# Side-chain substitutions in a minibinder against a Rab protein

A single tryptophan, borne on a β-strand among other aromatic and aliphatic residues, was the most distinctive feature of the site examined on the Ras-related protein Rab from Prostigmata. A minibinder of 68 residues was varied against this site by substitutions that a script chose. Every structure and every judgement of binding came from prediction, and none from measurement.

Target sequence: MSSTFYNGPADQFKEYLFKILVIGEIASGKTSFVKRYVHKLFSTNYRSTIGVDFALKAVKWGDDKIVRIQLWDIAGQERFGNMTRVYYKEAVGAFIVCDVTRKQTLDAIPKWKSDLDSKVTLADGSRVPTVLLLNKCDMEKGEWALDTIFLDSFCRDHGIEAWFYTSAKENINIDEAAQFLISLIMQKQNSLDRDDNFNESIKITRQQDDSTPVKTCC

Starting binder sequence: MRRRRRDGDYLYLRFPSEPGEEPSLEEAVNELLSPRHRRRVERALELFRSGDYERFAEELNRLAREVR

Predicted complex (target, then binder):
Amino acid sequence: MSSTFYNGPADQFKEYLFKILVIGEIASGKTSFVKRYVHKLFSTNYRSTIGVDFALKAVKWGDDKIVRIQLWDIAGQERFGNMTRVYYKEAVGAFIVCDVTRKQTLDAIPKWKSDLDSKVTLADGSRVPTVLLLNKCDMEKGEWALDTIFLDSFCRDHGIEAWFYTSAKENINIDEAAQFLISLIMQKQNSLDRDDNFNESIKITRQQDDSTPVKTCC
Amino acid sequence: MRRRRRDGDYLYLRFPSEPGEEPSLEEAVNELLSPRHRRRVERALELFRSGDYERFAEELNRLAREVR
């Protein structure tokens, strides 16, 4: 990841600009997740998001691609209003964040997912790929968060592609969750590039068994 | 002028919703935010505070395309 970008014949990387949302209830750790991912450091000085946090990051993808990621971290109080419609526009992926210590943050996920699905779709009309983050996994998990069969069913029932235990404090699965979501977005970009008239719905199945990181943490 | 930044470079901005709060800027390790881009951030903040969220989002999308 230390490559230098150049403008010239030797710089024939294909570039992508992916808008990714970070949604979920207040105090679920959305801001801490974003900050760890872009900064690679944890800080206890993070303030709660009271409006919008916006982050840009460039990531080398394989040998020949650059993915430019814009992350939109939307305050939990801004849920379901006019602002979410504006902010969701042209998003190609989303993280939905809950707190493993507070069941109510999971219980809110279906409303966030439904709101997202009602306001934005990919170019082919399919739903934006989403990944569930079970955040603060360095803390004691509620019984529901230990039940991986329940979590799998929850994701399947709500059209969520996968779930990860994450911890911004301990830097657990931050890069892995982002890499997984980017790979899903990239797969859909490749499919759209090959068939501009593709109209079939992409079957949503569990993809966490392929090359995803181990879901266990701490 | 180099149009692209190093892999891993980032920009982090906070747009507070409460009157009187200052935006919080965290610059990347290397110069992602120029004075020109700072003026765009200030315009985005003005639009956000006035409730023009559509133009606010357009300014951030423009910033994303320009900060390479």

In the starting model, the binder's first strand paired with the target strand running from Val52 to Ala58. Its second helix lay against the tryptophan, target Trp72, and against target Phe54 and Tyr87. All substitutions below refer to the binder.

(1) Following Arg4His, Asp9Tyr and Ala64His, the binder was predicted to bind far less tightly than the starting design. Binder Arg4 had formed a salt bridge with target Glu15, Asp9 a backbone hydrogen bond with target Ala58, and Ala64 a contact with target Gln70. The variant could not be placed reliably, and the loss of charges could not be separated from the added bulk.

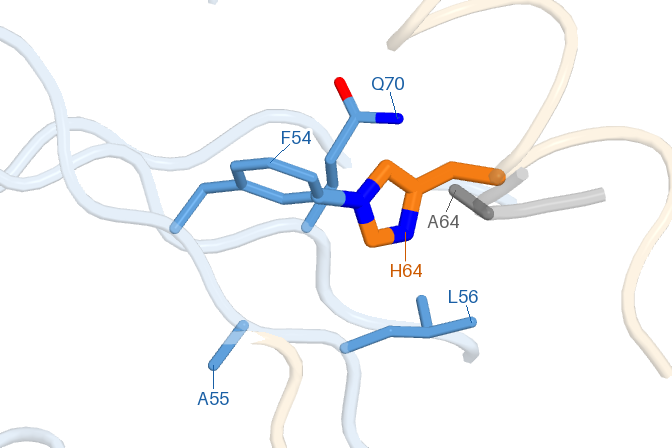
Ala64His beside target Phe54, Leu56 and Gln70, with the old side chain in gray, the new one in orange and target residues in blue. Here and below, any dashes link polar atoms that lie close in one sampled model; the discussion ignores those that don't recur across predictions.

(2) The computed effect of Arg4Asp, Leu13Gln and Glu54Ile on binding was a large reduction from the start. Binder Leu13 had rested against target Phe54, whereas binder Glu54 had only grazed target Val86. No dependable complex emerged. A polar amide beside the aromatic ring, or an acid in place of the arginine that had paired with target Glu15, could each have contributed.

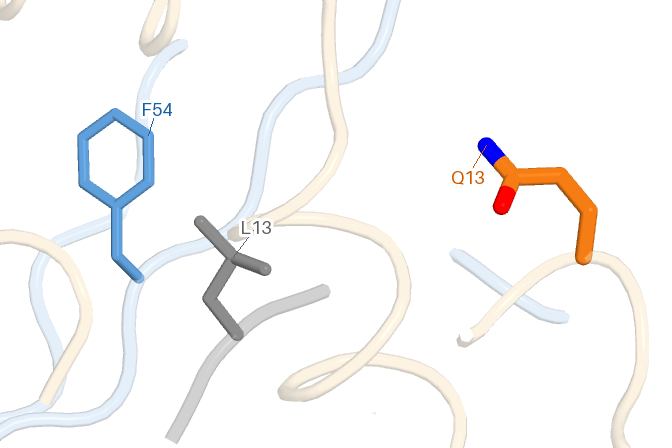
Leu13Gln beside target Phe54, with the variant superimposed on the earlier pose.

(3) With Asp7Glu, Tyr10Arg and Leu11Glu applied, predicted binding fell far below that of the starting design. Binder Asp7 had hydrogen-bonded to the backbone of target Lys60, Tyr10 had covered target Val38 and His39, and Leu11 had lain against target Leu56. The new arrangement was uncertain, possibly because two largely nonpolar contacts now carried charges, which are costly to remove from water.

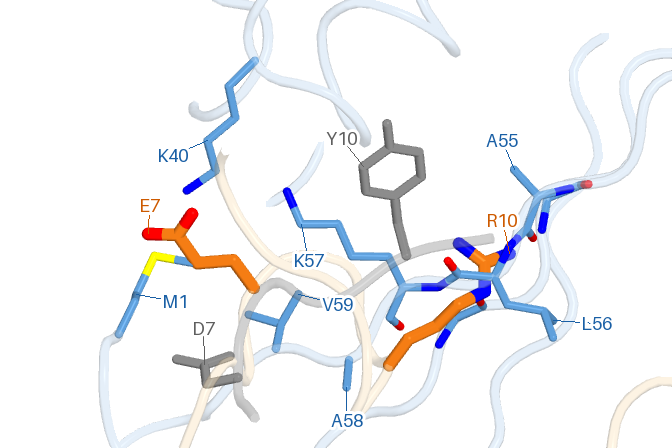
Tyr10Arg and Asp7Glu superimposed on the earlier pose, near target Leu56, Lys57, Ala58 and Val59.

(4) After Phe56Arg alone, the binder was expected to hold the target less tightly than the starting design did. The phenylalanine had projected from the second helix onto target Tyr87, while the arginine variant had no well-defined placement. This part of the target therefore appeared to suit an aromatic ring better than a long, charged side chain.

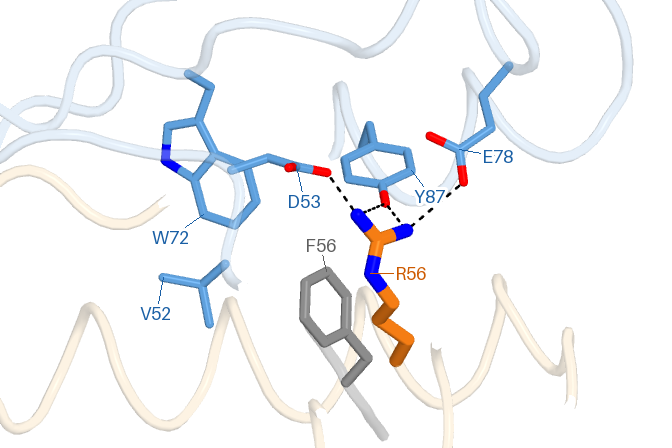
Phe56Arg with target Val52, Trp72 and Tyr87.

(5) Judged against the start, Arg4Asn, Leu13Val and Tyr53Ile produced a large drop in modelled binding. The original side chains had engaged target Glu15, Phe54 and Met83, respectively, and their replacements could not be located with confidence. Asparagine cannot form a salt bridge and both aliphatic replacements were smaller than the originals, so several losses may have combined.

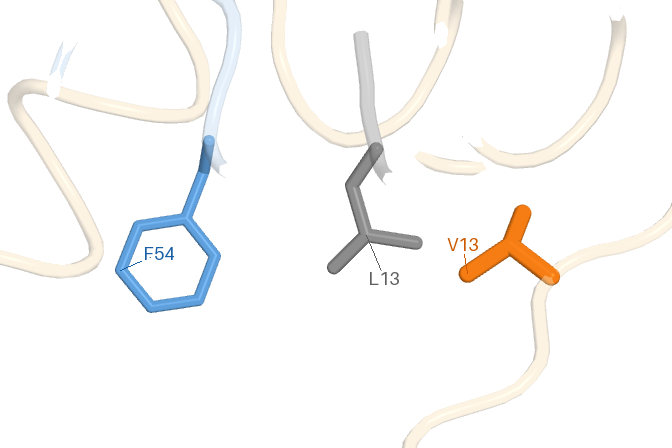
Leu13Val beside target Phe54, overlaid on the earlier pose.

(6) With Arg4Lys, Phe48Trp and Arg68Met, predicted binding was roughly maintained, and the starting design was retained. Binder positions 4 and 68 both lost their salt bridges to target Glu15. However, binder Trp48 settled against target Gly51 and Val52, which the phenylalanine had only brushed. Binder Met68 still touched target Arg68, now with a backbone hydrogen bond and without an opposing positive charge. Gains and losses may have cancelled.

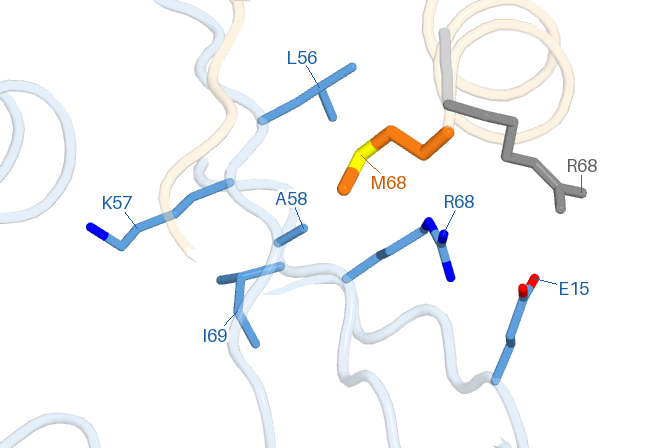
Binder Arg68Met near target Glu15, Ala58 and Arg68.

(7) Following Arg5Phe, Ser17Phe and Ala57Val, the binder was predicted to bind far more tightly than the start, and all three were carried forward. Binder Arg5 had lacked a stable contact, but Phe5 lay across target Leu56, Lys57, Ala58 and Arg68. Binder Val57 kept the alanine's contact with target Trp72 and also reached target Val86 and Tyr87. Binder Phe17 found no steady partner, and target Ile50 lost its contacts with binder positions 17 and 18. The added nonpolar packing at positions 5 and 57 offered the likeliest explanation, although neither substitution was tested alone.

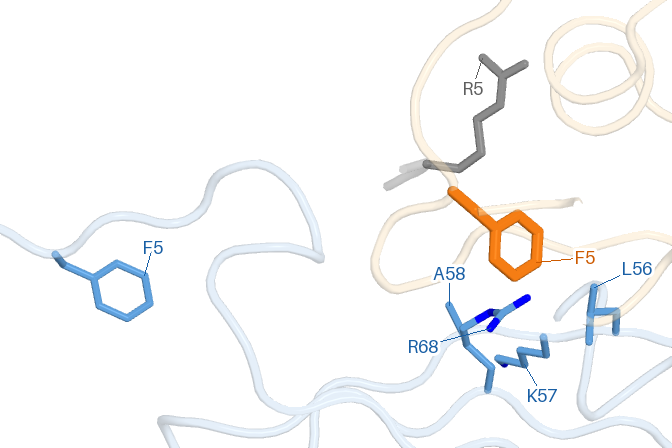
Arg5Phe with target Leu56, Lys57, Ala58 and Arg68.

(8) The predicted effect of Asn61Asp on binding, relative to the best design so far, was neutral. The asparagine had lightly touched target Lys19, Gln70, Trp72 and Glu90, and the aspartate grazed only Gln70. So marginal a helix position apparently tolerated a charge, and the substitution was not kept.

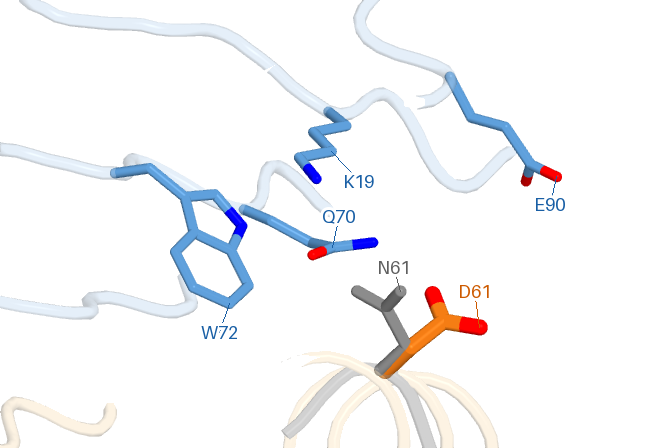
Asn61Asp with target Lys19, Gln70, Trp72 and Glu90.

(9) With Tyr10Trp, Asn30Thr and Val67Leu applied, computed binding was greatly reduced from the best design so far. Binder Trp10 retained target Val38 and His39 but lost the tyrosine's contact with target Lys57, and binder Tyr12 no longer rested on target Ala55. Binder position 30 had no stable contact in either form, while Leu67 met target Leu56 as the valine had. The larger indole may have fitted poorly alongside the paired strands.

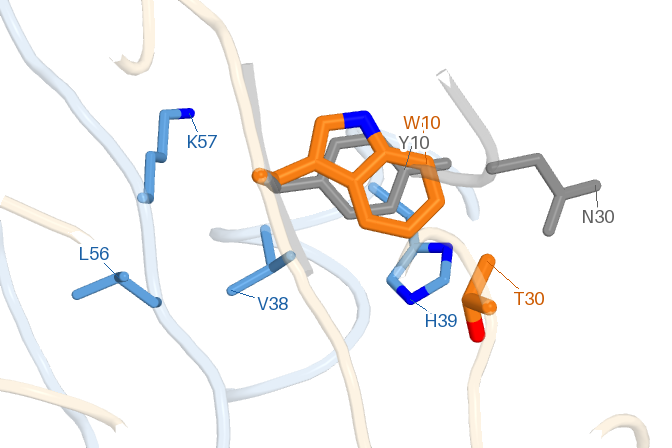
Tyr10Trp and Asn30Thr, with target Val38, His39, Leu56 and Lys57.

(10) After Val67Leu alone, the binder was expected to bind about as tightly as the best design so far, which remained unchanged. Packing against target Leu56 gave way to a backbone hydrogen bond with target Arg68, and binder Arg14 gained contact with target Thr49. This tolerance suggested that the preceding loss arose from Tyr10Trp, Asn30Thr or the combination of changes.

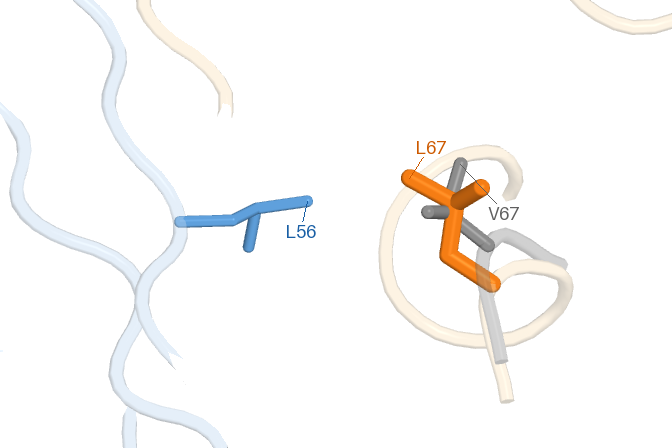
Val67Leu beside target Leu56.

(11) The modelled effect of Leu11Phe, Phe15Leu and Leu60Phe was a large loss of binding against the best design so far. Binder Leu11 and Phe15 had made backbone hydrogen bonds with target Leu56 and Val52, and binder Leu60 had fitted against target Phe54 and Trp72. No trustworthy arrangement was found, perhaps because two new rings crowded spaces suited to leucine.

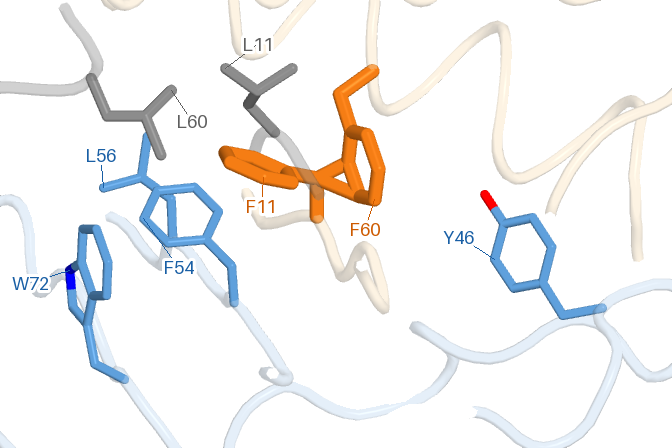
Leu11Phe and Leu60Phe with target Tyr46, Phe54, Leu56 and Trp72.

(12) With Glu26Gln, Val57Thr and Leu60Lys, predicted binding was much weaker than in the best design so far. Binder Glu26 had been peripheral in that model, but Val57 and Leu60 had together covered target Phe54, Trp72, Val86 and Tyr87. The variant's position was unresolved. A hydroxyl and a charged amine were probably poor partners for this hydrophobic patch.

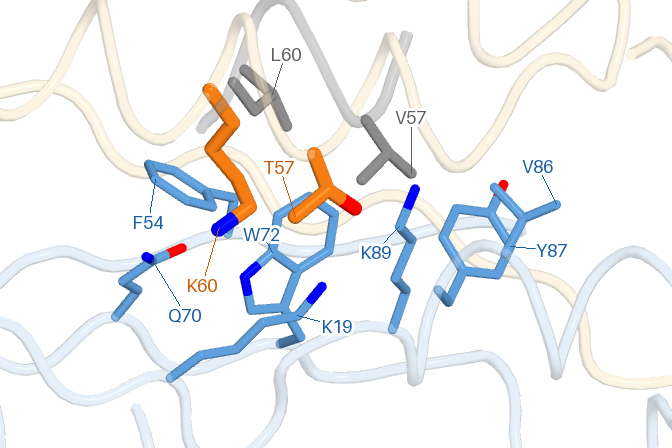
Val57Thr and Leu60Lys overlaid on the earlier pose, with target Phe54, Trp72, Val86 and Tyr87.

(13) Following Phe5Arg, Leu11Ile and Asn61Asp, the binder was computed to bind far less tightly than the best design so far. Binder Phe5 and Leu11 had both leaned on target Leu56, and the variant yielded no reliable complex. Since Asn61Asp had been neutral alone, removal of the ring or the altered branching at position 11 seemed the likelier cause.

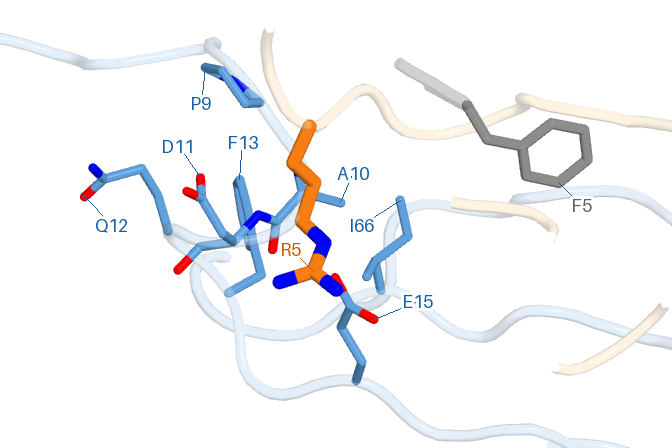
Phe5Arg superimposed on the earlier pose, near target Gln12, Phe13, Glu15 and Ile66.

(14) The effect of Asp9Thr on predicted binding was a large reduction from the best design so far. Binder Asp9 had engaged target Ala58 only through a backbone hydrogen bond, which threonine could also form, yet the variant could not be placed with confidence. The contacts did not explain this result.

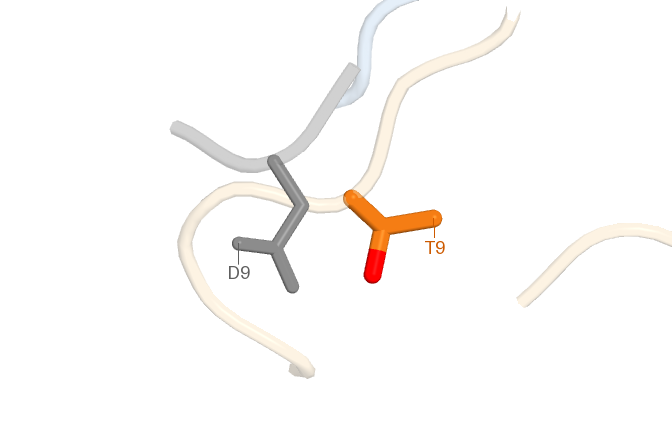
Asp9Thr, with no target residue near enough to be drawn.

(15) With Arg14Tyr applied, modelled binding dropped far below that of the best design so far. Tyrosine still touched target Asp53 but could not reproduce the arginine's salt bridge. The binder shifted, its Tyr53 losing target Met83 and its Arg68 losing target Glu15. The charge pair apparently helped to position the binder, despite the arginine's proximity to the positive target Lys35.

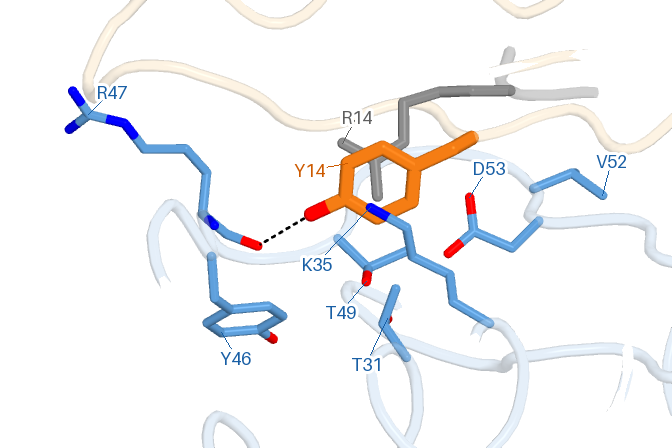
Arg14Tyr with target Lys35, Arg47, Thr49 and Asp53.

(16) Following Val29Ser, the binder was predicted to bind more tightly than the best design so far, and the substitution was carried forward. Neither residue at this loop position made a lasting contact with the target. Elsewhere, binder Arg14 gained a hydrogen bond to target Thr49 and binder Phe17 gained packing and a backbone hydrogen bond with target Ile50, while binder Ala64 lost target Leu56. The benefit was presumably indirect, perhaps through a change in loop conformation.

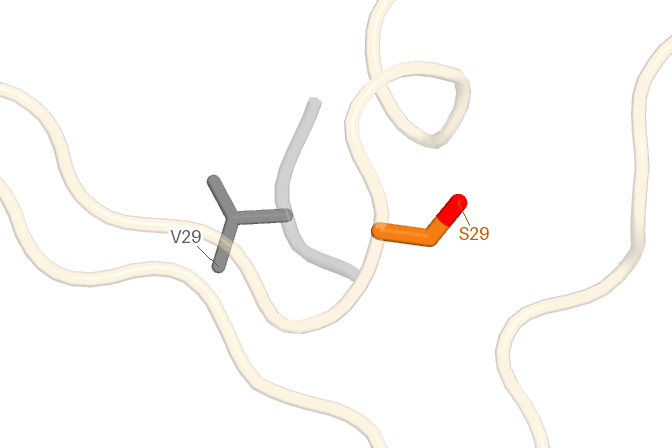
Val29Ser with the earlier binder overlaid on the new pose and no target residue within drawing range.

(17) The computed effect of Phe5Ile, Leu13Ile and Phe48Leu on binding was a reduction from the new best design. Binder Ile5 kept target Ala58 and Arg68 but lost Leu56 and Lys57. Binder Ile13 preserved the backbone bond to target Phe54 without the packing, Leu48 lost target Val52, and Tyr12 lost target Ala55. Each replacement was hydrophobic, suggesting that shape and reach also mattered.

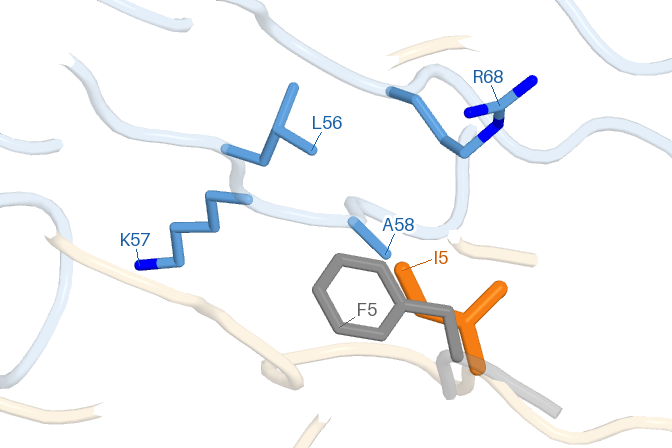
Phe5Ile with target Leu56, Lys57, Ala58 and Arg68.

(18) With Asn61Asp applied to the design carrying Ser29, predicted binding was about maintained, and the substitution was not adopted. The aspartate formed a salt bridge with target Lys19, which the asparagine had only skimmed, and binder Ala64 gained contacts with target Leu56 and Gln70. The cost of desolvating the charges may have offset their attraction.

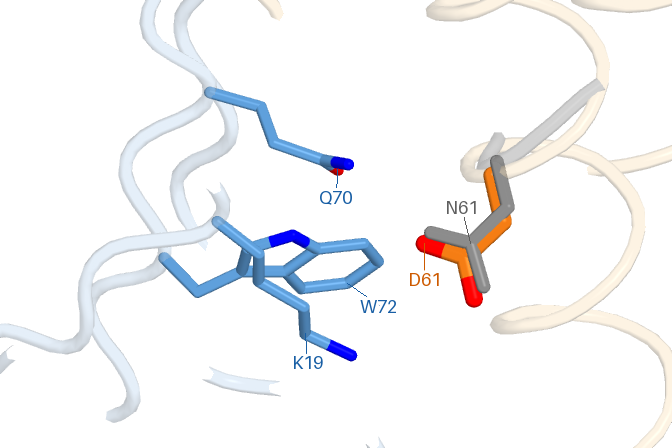
Asn61Asp with target Lys19, Gln70 and Trp72.

The best design overall was variant 16, which carried Arg5Phe, Ser17Phe, Val29Ser and Ala57Val. Its interface was modelled with confidence, and it was predicted to bind far more tightly than the start.

Final binder sequence: MRRRFRDGDYLYLRFPFEPGEEPSLEEASNELLSPRHRRRVERALELFRSGDYERFVEELNRLAREVR

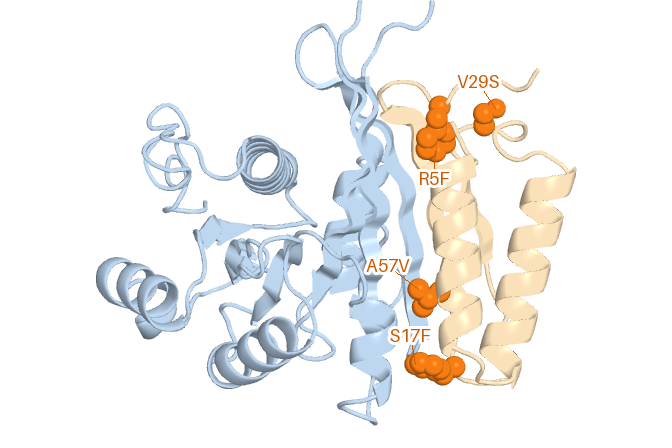
The final complex, with the target in pale blue, the binder in pale orange and the side chains that differ from the start as orange spheres.

Taken together, the predictions favored a binder whose backbone paired with the target from Ile50 to Ala58. Along this stretch they most clearly preferred binder Arg14, opposite target Asp53, to tyrosine, and binder Asp9 to threonine for reasons that remained unclear. Combined substitutions gave less direct support for keeping binder Tyr10 against target Val38 and His39, and leucines at positions 11 and 13.

The predictions also favored well-fitted nonpolar side chains around the strand: binder Phe5 over target Leu56 to Ala58, aromatic residues at binder positions 48 and 56 near target Val52, and binder Val57 and Leu60 around target Trp72. Serine was preferred to valine at binder position 29, away from the interface, while positions 61 and 67 tolerated the conservative changes tried. The models disfavored variants that placed charges on hydrophobic contacts, enlarged or rebranched the interface leucines, or removed the salt bridge to target Asp53.